# Fitting a nanobody to the UPF0235 protein Pla100_00900

How does a binder grip a surface where acidic and basic side chains lie among small polar groups and a few nonpolar ones? That is the problem posed by this largely β-strand site on the UPF0235 protein Pla100_00900, from Pirellulaceae. A charge that suits one target residue can repel its neighbour, and covering a polar group costs it its bonds to water.

Target sequence: MSDVSFLSSYGPDAVLKVHATPGAKRESVGGVHDGALRVCVTAPADKGRANEAIIKAIAKSLCLKPRQIELTSGLTSRRKAFRIVDAPSDLSERLSQLLNPKP

Starting nanobody (VHH): QVQLVESGGGLVQAGGSLRLSCAASGFLSNVVYWAWYRQAPGKEREWVAAISVKTGTTRYADSVKGRFTISRDNAKNTVYLQMNSLKPEDTAVYYCNVERHTDDWDPEQYWGQGTQVTVSA

In silico complex, binder last:
Amino acid sequence: MSDVSFLSSYGPDAVLKVHATPGAKRESVGGVHDGALRVCVTAPADKGRANEAIIKAIAKSLCLKPRQIELTSGLTSRRKAFRIVDAPSDLSERLSQLLNPKP
Amino acid sequence: QVQLVESGGGLVQAGGSLRLSCAASGFLSNVVYWAWYRQAPGKEREWVAAISVKTGTTRYADSVKGRFTISRDNAKNTVYLQMNSLKPEDTAVYYCNVERHTDDWDPEQYWGQGTQVTVSA
Repeated sequence: MSDVSFLSSYGPDAVLKVHATPGAKRESVGGVHDGALRVCVTAPADKGRANEAIIKAIAKSLCLKPRQIELTSGLTSRRKAFRIVDAPSDLSERLSQLLNPKP
Repeated sequence: QVQLVESGGGLVQAGGSLRLSCAASGFLSNVVYWAWYRQAPGKEREWVAAISVKTGTTRYADSVKGRFTISRDNAKNTVYLQMNSLKPEDTAVYYCNVERHTDDWDPEQYWGQGTQVTVSA
């Protein structure tokens, strides 16, 4: 059974570890890098723009509202943590499908 | 280092009210959340309420919704928990928690020493 070590529970919330690549050629969410969810965005490494783009990319990929997602660590680092407020009970399953899509 | 000090606990009859305070001493920056947790004898520590520093949004465990209110005094670096309509099952040690942003995966967590709340039938 898959165990997504970069996703943890925190009361009604979840915390998601992300390895971010700003300024990428294309946006992508998926894969694991250094034990974290790999997220690439085209937005430049400008404090507000890259982080905002990462939140939107995560929200789109996991079918969440962007306002559920708050940066809690790694403001200026590629190694970031995001809190997912009121995380759905199937979040782990959504993440597993993202990492291992079925035909 | 930051020290969190809870106060306002005590003994109260069911249906009563208490107001807990948590004050930070020392330098405190980059706080993302203030929270209250509680731990009853023989149970694991459970989350009670939280307030986001950035948005001011408050959230509560289902067991306390409508009875407890978390609030924050920005000028005093202090958070409060107003506890109304207290029940014997609210009896626990209440802990203040601060989560601080870091420039890596893991935010820093700070905990107070706790304040006892006892609700008698």

Residues are numbered sequentially along each chain, without an antibody numbering scheme, and all mutations are in the binder. Every structure and outcome here is a computed prediction, untested by experiment.

## D104K

Binder D104, in CDR3, forms a salt bridge with target R79 and a backbone hydrogen bond to target S73. What does reversing its charge do?

Prediction: Binding is essentially unchanged, and the starting design stays. The lysine only grazes S73 and the bridge disappears, suggesting that this charge pair contributes little overall.

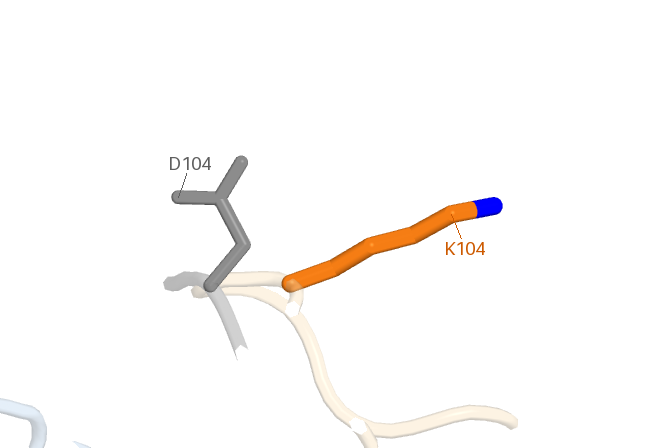
D104K, with the old binder laid onto the new pose and no target residue near enough to draw; close-ups show old side chains in gray, new ones in orange and target residues in blue. In every panel, a dashed line is a polar contact in that particular model; some don't hold up in repeat predictions, and the text doesn't count them.

## D104R

What if arginine replaces that same aspartate beside target S73 and R79?

Prediction: Again there is no clear gain or loss, so D104 remains. Arginine keeps the backbone bond to S73 without the salt bridge. Position 104 appears to tolerate either charge.

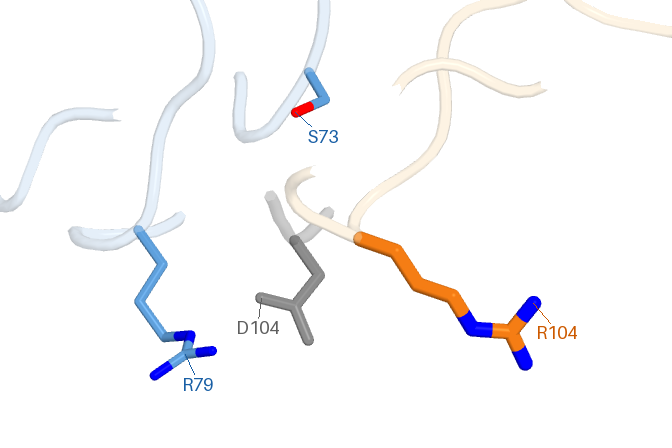
D104R beside target S73 and R79.

## H101L

Binder H101, in CDR3, lies along target T72 through L75 and hydrogen-bonds to the backbone of G74 and L75. How does leucine fare?

Prediction: The mutation is expected to reduce affinity and is discarded. The variant has no reliable modelled placement. Leucine's side chain cannot form hydrogen bonds, which probably matters against exposed backbone.

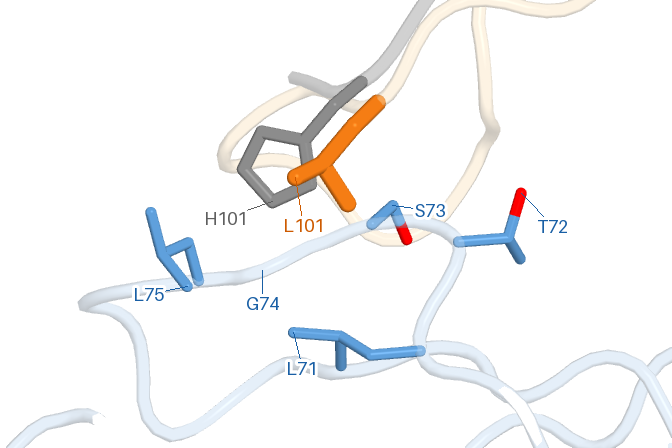
H101L with target residues L71 through L75.

## E99D/D103R

In CDR3, binder E99 forms a salt bridge with target R83, and binder D103 hydrogen-bonds to target T76. What comes of shortening the first and making the second positive?

Prediction: Predicted binding is about the same, and neither mutation is kept. D99 still reaches R83, while R103 only brushes target S73. The preserved bridge may help explain the tolerance.

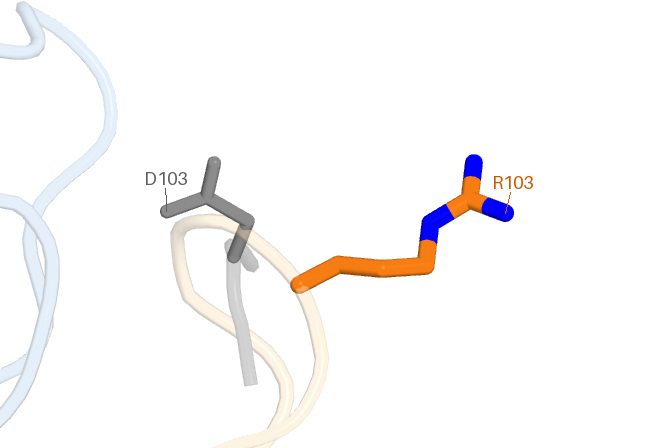
D103R, with the old binder laid onto the new pose and no target residue close enough to show.

## Y33E

Binder Y33, in CDR1, hydrogen-bonds to target E70 and rests against target R83. What happens with glutamate?

Prediction: A large loss follows, so the mutation is dropped. The model finds no dependable binding arrangement. Although glutamate could pair with R83, it removes the ring and brings negative charge near E70, both plausible costs.

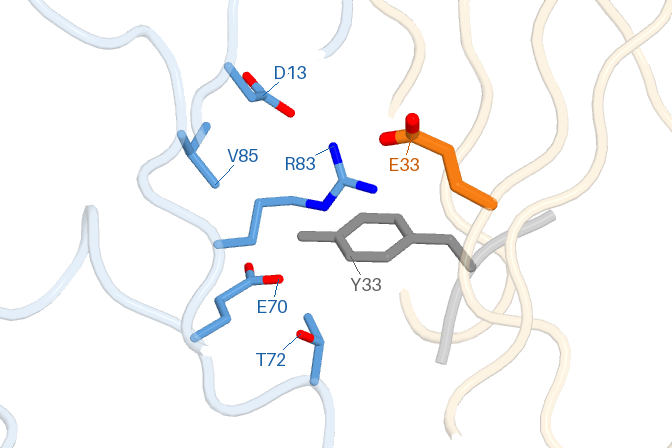
Y33E among target D13, E70, T72, R83 and V85.

## Y33H

How does histidine compare with the same tyrosine, between target E70 and R83?

Prediction: Predicted binding is greatly improved, and this variant becomes the best design so far. Binder H33 keeps the R83 contact but gives up the bond to E70. Binder E99 and P107 now touch target T72, and binder Q109 meets target Y10. A smaller ring may let the surfaces settle together without adding negative charge.

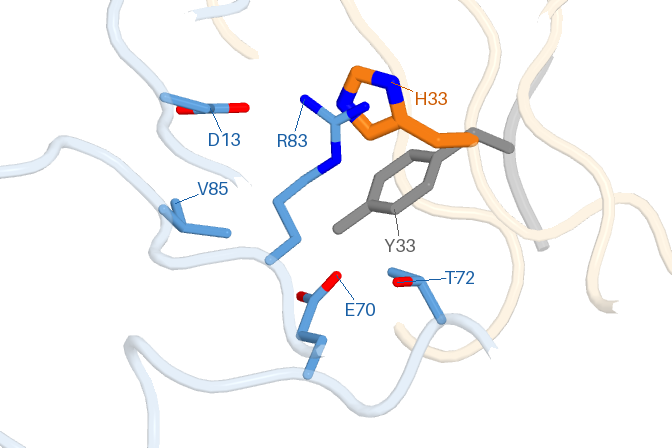
Y33H among target D13, E70, T72, R83 and V85.

## D103N

With Y33H in place, binder D103 only skims target S73, G74 and S77. What does its neutral counterpart, asparagine, do?

Prediction: Expected affinity holds steady, and D103 stays. Asparagine contacts target G74 and hydrogen-bonds to target T76 and the backbone of L75 and T76. These bonds may merely replace bonds to water.

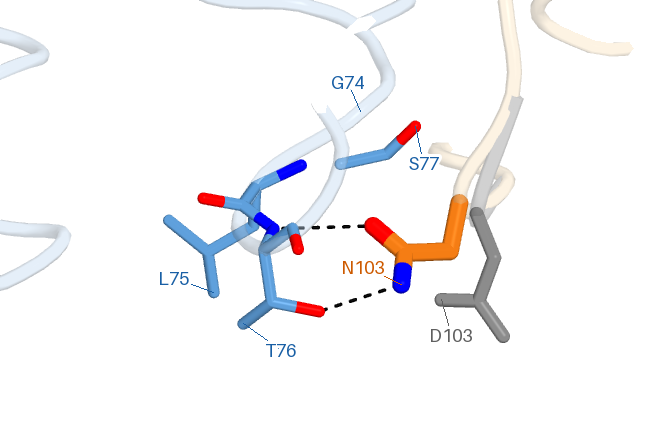
D103N beside target G74, L75, T76 and S77.

## R59L/W105Q

Binder R59, in CDR2, forms salt bridges with target D13 and D86, touches V85 and sits near the like-charged R83. Binder W105, in CDR3, contacts target K17, V18, H19, D34, A36, R79 and K80, bonding to the V18 backbone. What if they become leucine and glutamine?

Prediction: The pair is expected to reduce affinity sharply and is rejected. No trustworthy pose emerges. Losing the salt bridges, the broad ring or both could be responsible.

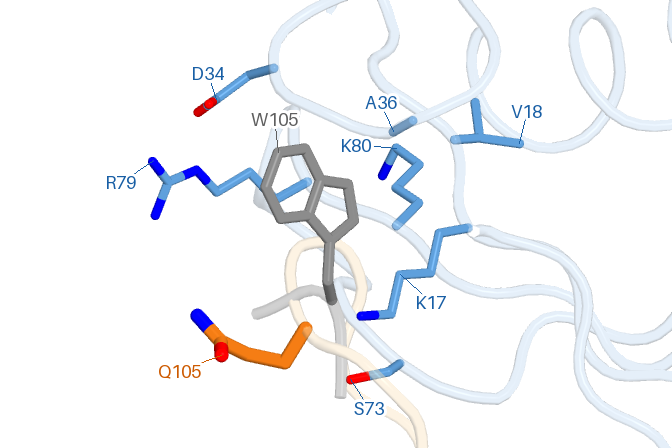
W105Q, with the variant laid onto the earlier design's pose, near target K17, V18, D34, A36, R79 and K80.

## T55S/P107L

Binder T55, in CDR2, makes faint contact with target E70, while binder P107, in CDR3, lies against target T72, S73 and A81. How do serine and leucine change things?

Prediction: There is a gain, and both mutations join Y33H in the best design so far. S55 has no lasting target contact, while L107 rests against target Y10. Binder E99 also meets Y10, binder H33 hydrogen-bonds to target R83, and binder framework residue Y37 reaches target G11. Leucine against an aromatic ring is a plausible benefit, but the two mutations' effects are not separated.

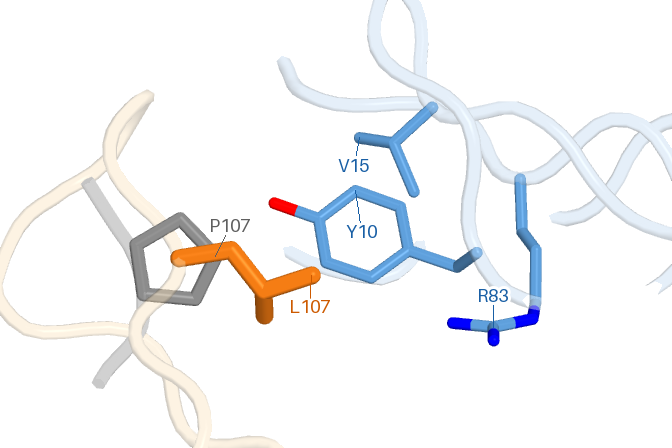
P107L, with the old binder laid onto the new pose, near target Y10, V15 and R83.

## E99Q

Binder E99 now touches target Y10 as well as pairing with target R83. What does removing its charge do?

Prediction: Binding is little changed, so E99 is retained. Glutamine keeps the Y10 contact and hydrogen-bonds to R83, though binder H33 loses its own bond there. A neutral polar partner seems sufficient.

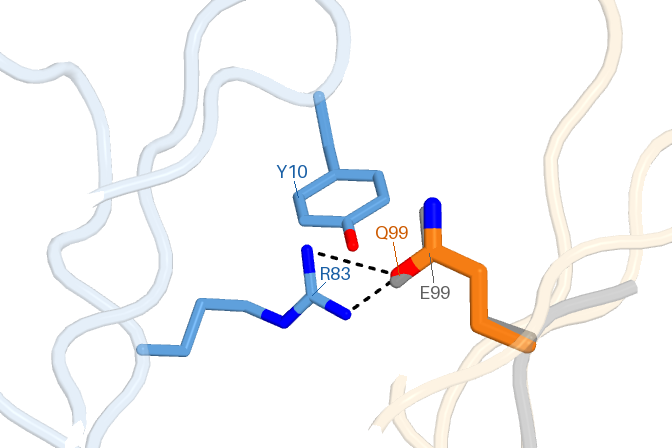
E99Q beside target Y10 and R83.

## L107V

Binder L107 leans on target Y10. What happens with the shorter, β-branched valine?

Prediction: Predicted binding is strongly reduced, and leucine stays. Valine still touches Y10, but binder E99 no longer does. Binder D104 loses a hydrogen bond to target S77, and binder D106 its salt bridge with target K17. Side-chain shape here may position the rest of CDR3.

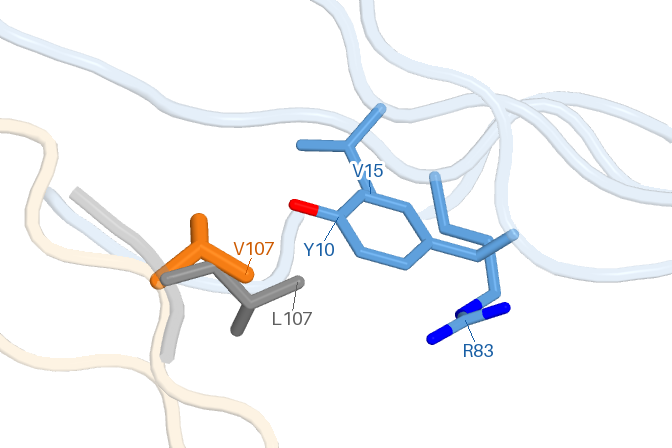
L107V near target Y10, V15 and R83.

## S52Q/L107D

Binder S52, in CDR2, lightly touches target E70, and binder L107 meets target Y10. What do glutamine and aspartate bring?

Prediction: This variant shows a large predicted loss and is set aside. Q52 hydrogen-bonds to E70, but D107 scarcely reaches Y10, and binder H33 and H101 lose bonds to target R83 and T72, respectively. Given the valine result, replacing leucine is a likely cause, though Q52 may contribute.

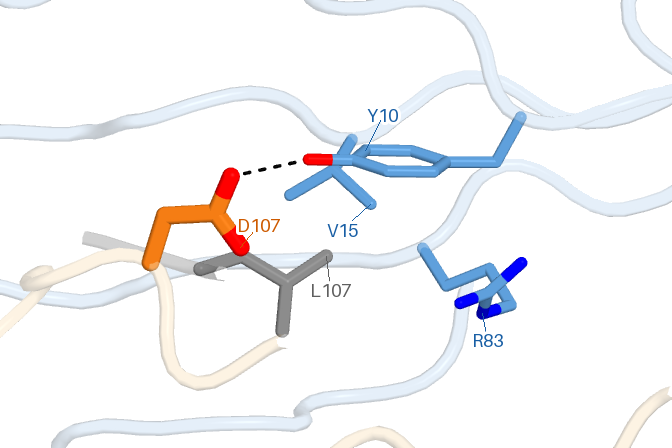
L107D near target Y10, V15 and R83.

## R59K/H101F

Binder R59 bridges target D13 and D86, while binder H101 now hydrogen-bonds to target T72 and touches S73. How do lysine and phenylalanine, which keep the charge and a ring, compare?

Prediction: Expected affinity falls steeply, and neither is adopted. The modelled placement is uncertain. Lysine may span the two aspartates less well than arginine, and phenylalanine, like leucine earlier, lacks histidine's hydrogen-bonding groups. Either could account for the loss.

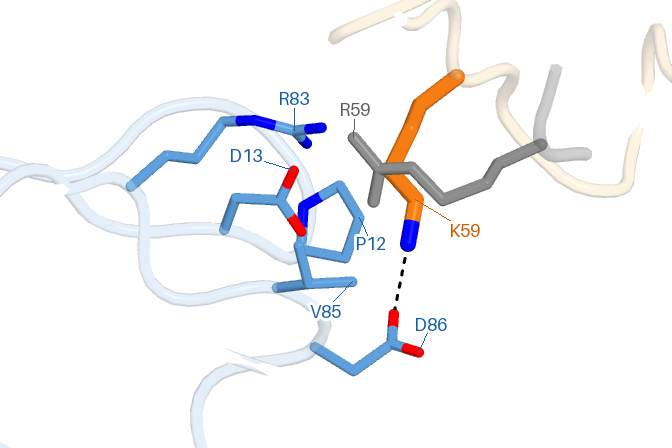
R59K among target P12, D13, R83, V85 and D86.

## W105V

Binder W105 covers the target patch around K17, H19, D34 and R79, bonding to the backbone of V18 and K80. What does valine do there?

Prediction: Predicted binding is reduced, so tryptophan remains. Valine touches target K17, R79, K80 and A81, but loses V18, H19, D34, A36 and the backbone bonds. The smaller side chain probably leaves the patch underfilled.

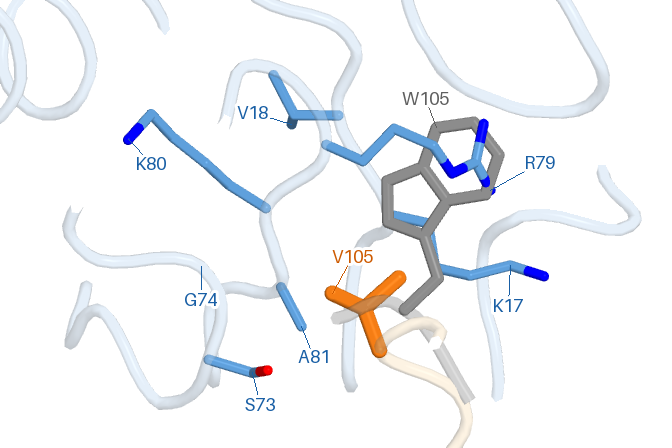
W105V among target K17, V18, S73, R79, K80 and A81.

## K54I

Binder K54, in CDR2, just grazes target T72. What follows from swapping it for isoleucine?

Prediction: The mutation is expected to enhance affinity and is added to the best design so far. Isoleucine nestles against target E70 and T72, and binder S55 gains a hydrogen bond to E70. A compact nonpolar group likely fits their carbon atoms better than a flexible, charged lysine.

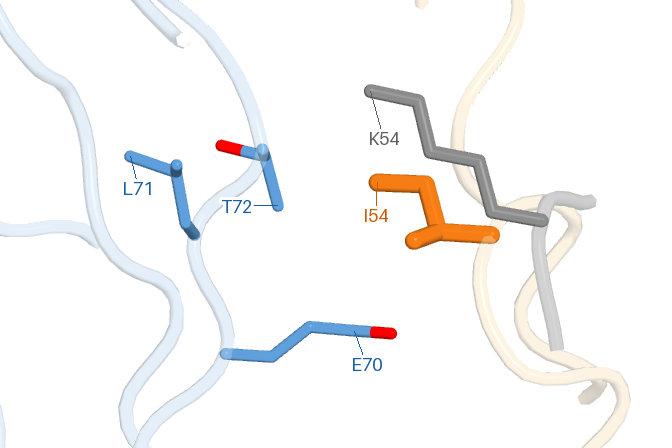
K54I beside target E70, L71 and T72.

## I54E

Binder I54 sits against target E70 and T72. How does glutamate do in its place?

Prediction: A large loss is predicted, and isoleucine is kept. The variant cannot be placed with confidence. Glutamate probably repels E70 while sacrificing the nonpolar contact.

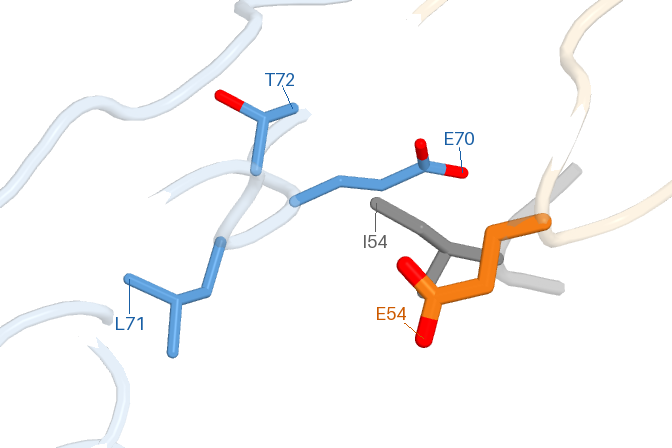
I54E beside target E70, L71 and T72.

## D106W

Binder D106, in CDR3, forms a salt bridge with target K17. What is the effect of tryptophan?

Prediction: Binding is expected to be much weaker, so D106 stays. Tryptophan hardly touches K17, apparently giving up the charge pair without finding a surface for its ring.

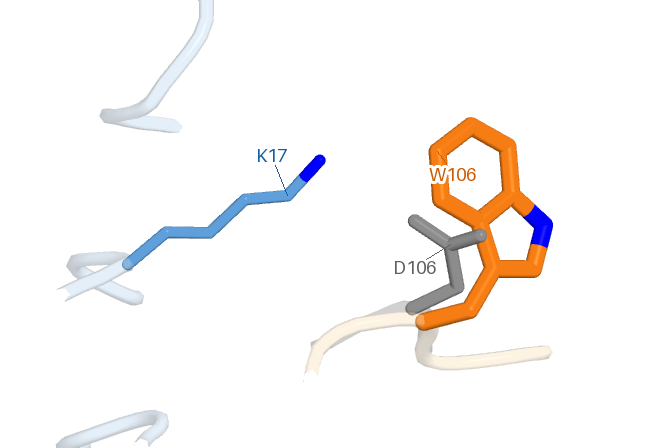
D106W beside target K17.

## The resulting design

The overall best carries Y33H/K54I/T55S/P107L. Its predicted binding is far better than that of the starting nanobody, and its interface is modelled with confidence.

Final sequence: QVQLVESGGGLVQAGGSLRLSCAASGFLSNVVHWAWYRQAPGKEREWVAAISVISGTTRYADSVKGRFTISRDNAKNTVYLQMNSLKPEDTAVYYCNVERHTDDWDLEQYWGQGTQVTVSA

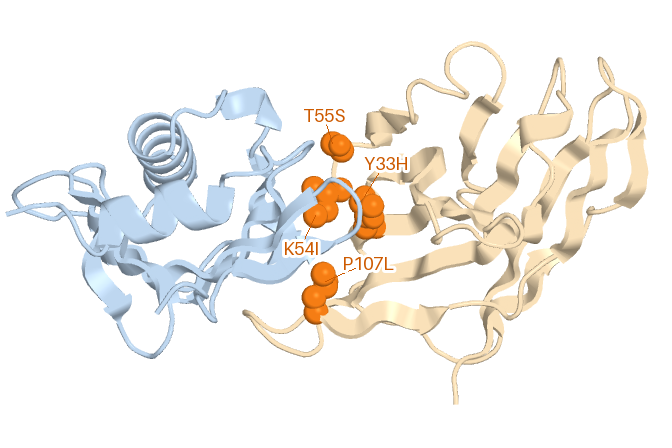
The whole final complex, with the target pale blue, the binder pale orange and side chains that differ from the start as orange spheres.

## What this target wants from a binder

The predictions favor well-fitting rings and nonpolar side chains: histidine at binder position 33 against target R83, isoleucine at 54 against target E70 and T72, leucine at 107 against target Y10, and tryptophan at 105 across the patch around target K17 and R79.

Among polar contacts, they favor keeping binder D106 opposite target K17 and the hydrogen-bonding binder H101 beside target T72. Binder R59, opposite target D13 and D86, also looks worth keeping, though it is only ever changed alongside another mutation. Binder S52 and S55 hydrogen-bond to target E70 in the final model. Binder positions 99, 103 and 104 appear more forgiving, with 99 keeping a polar link to target R83 in the substitutions tried.

The predictions argue against glutamate at binder 33 or 54, near target E70, smaller side chains at 105 or 107, nonpolar ones at 101, and a bulky ring in place of the acid at 106.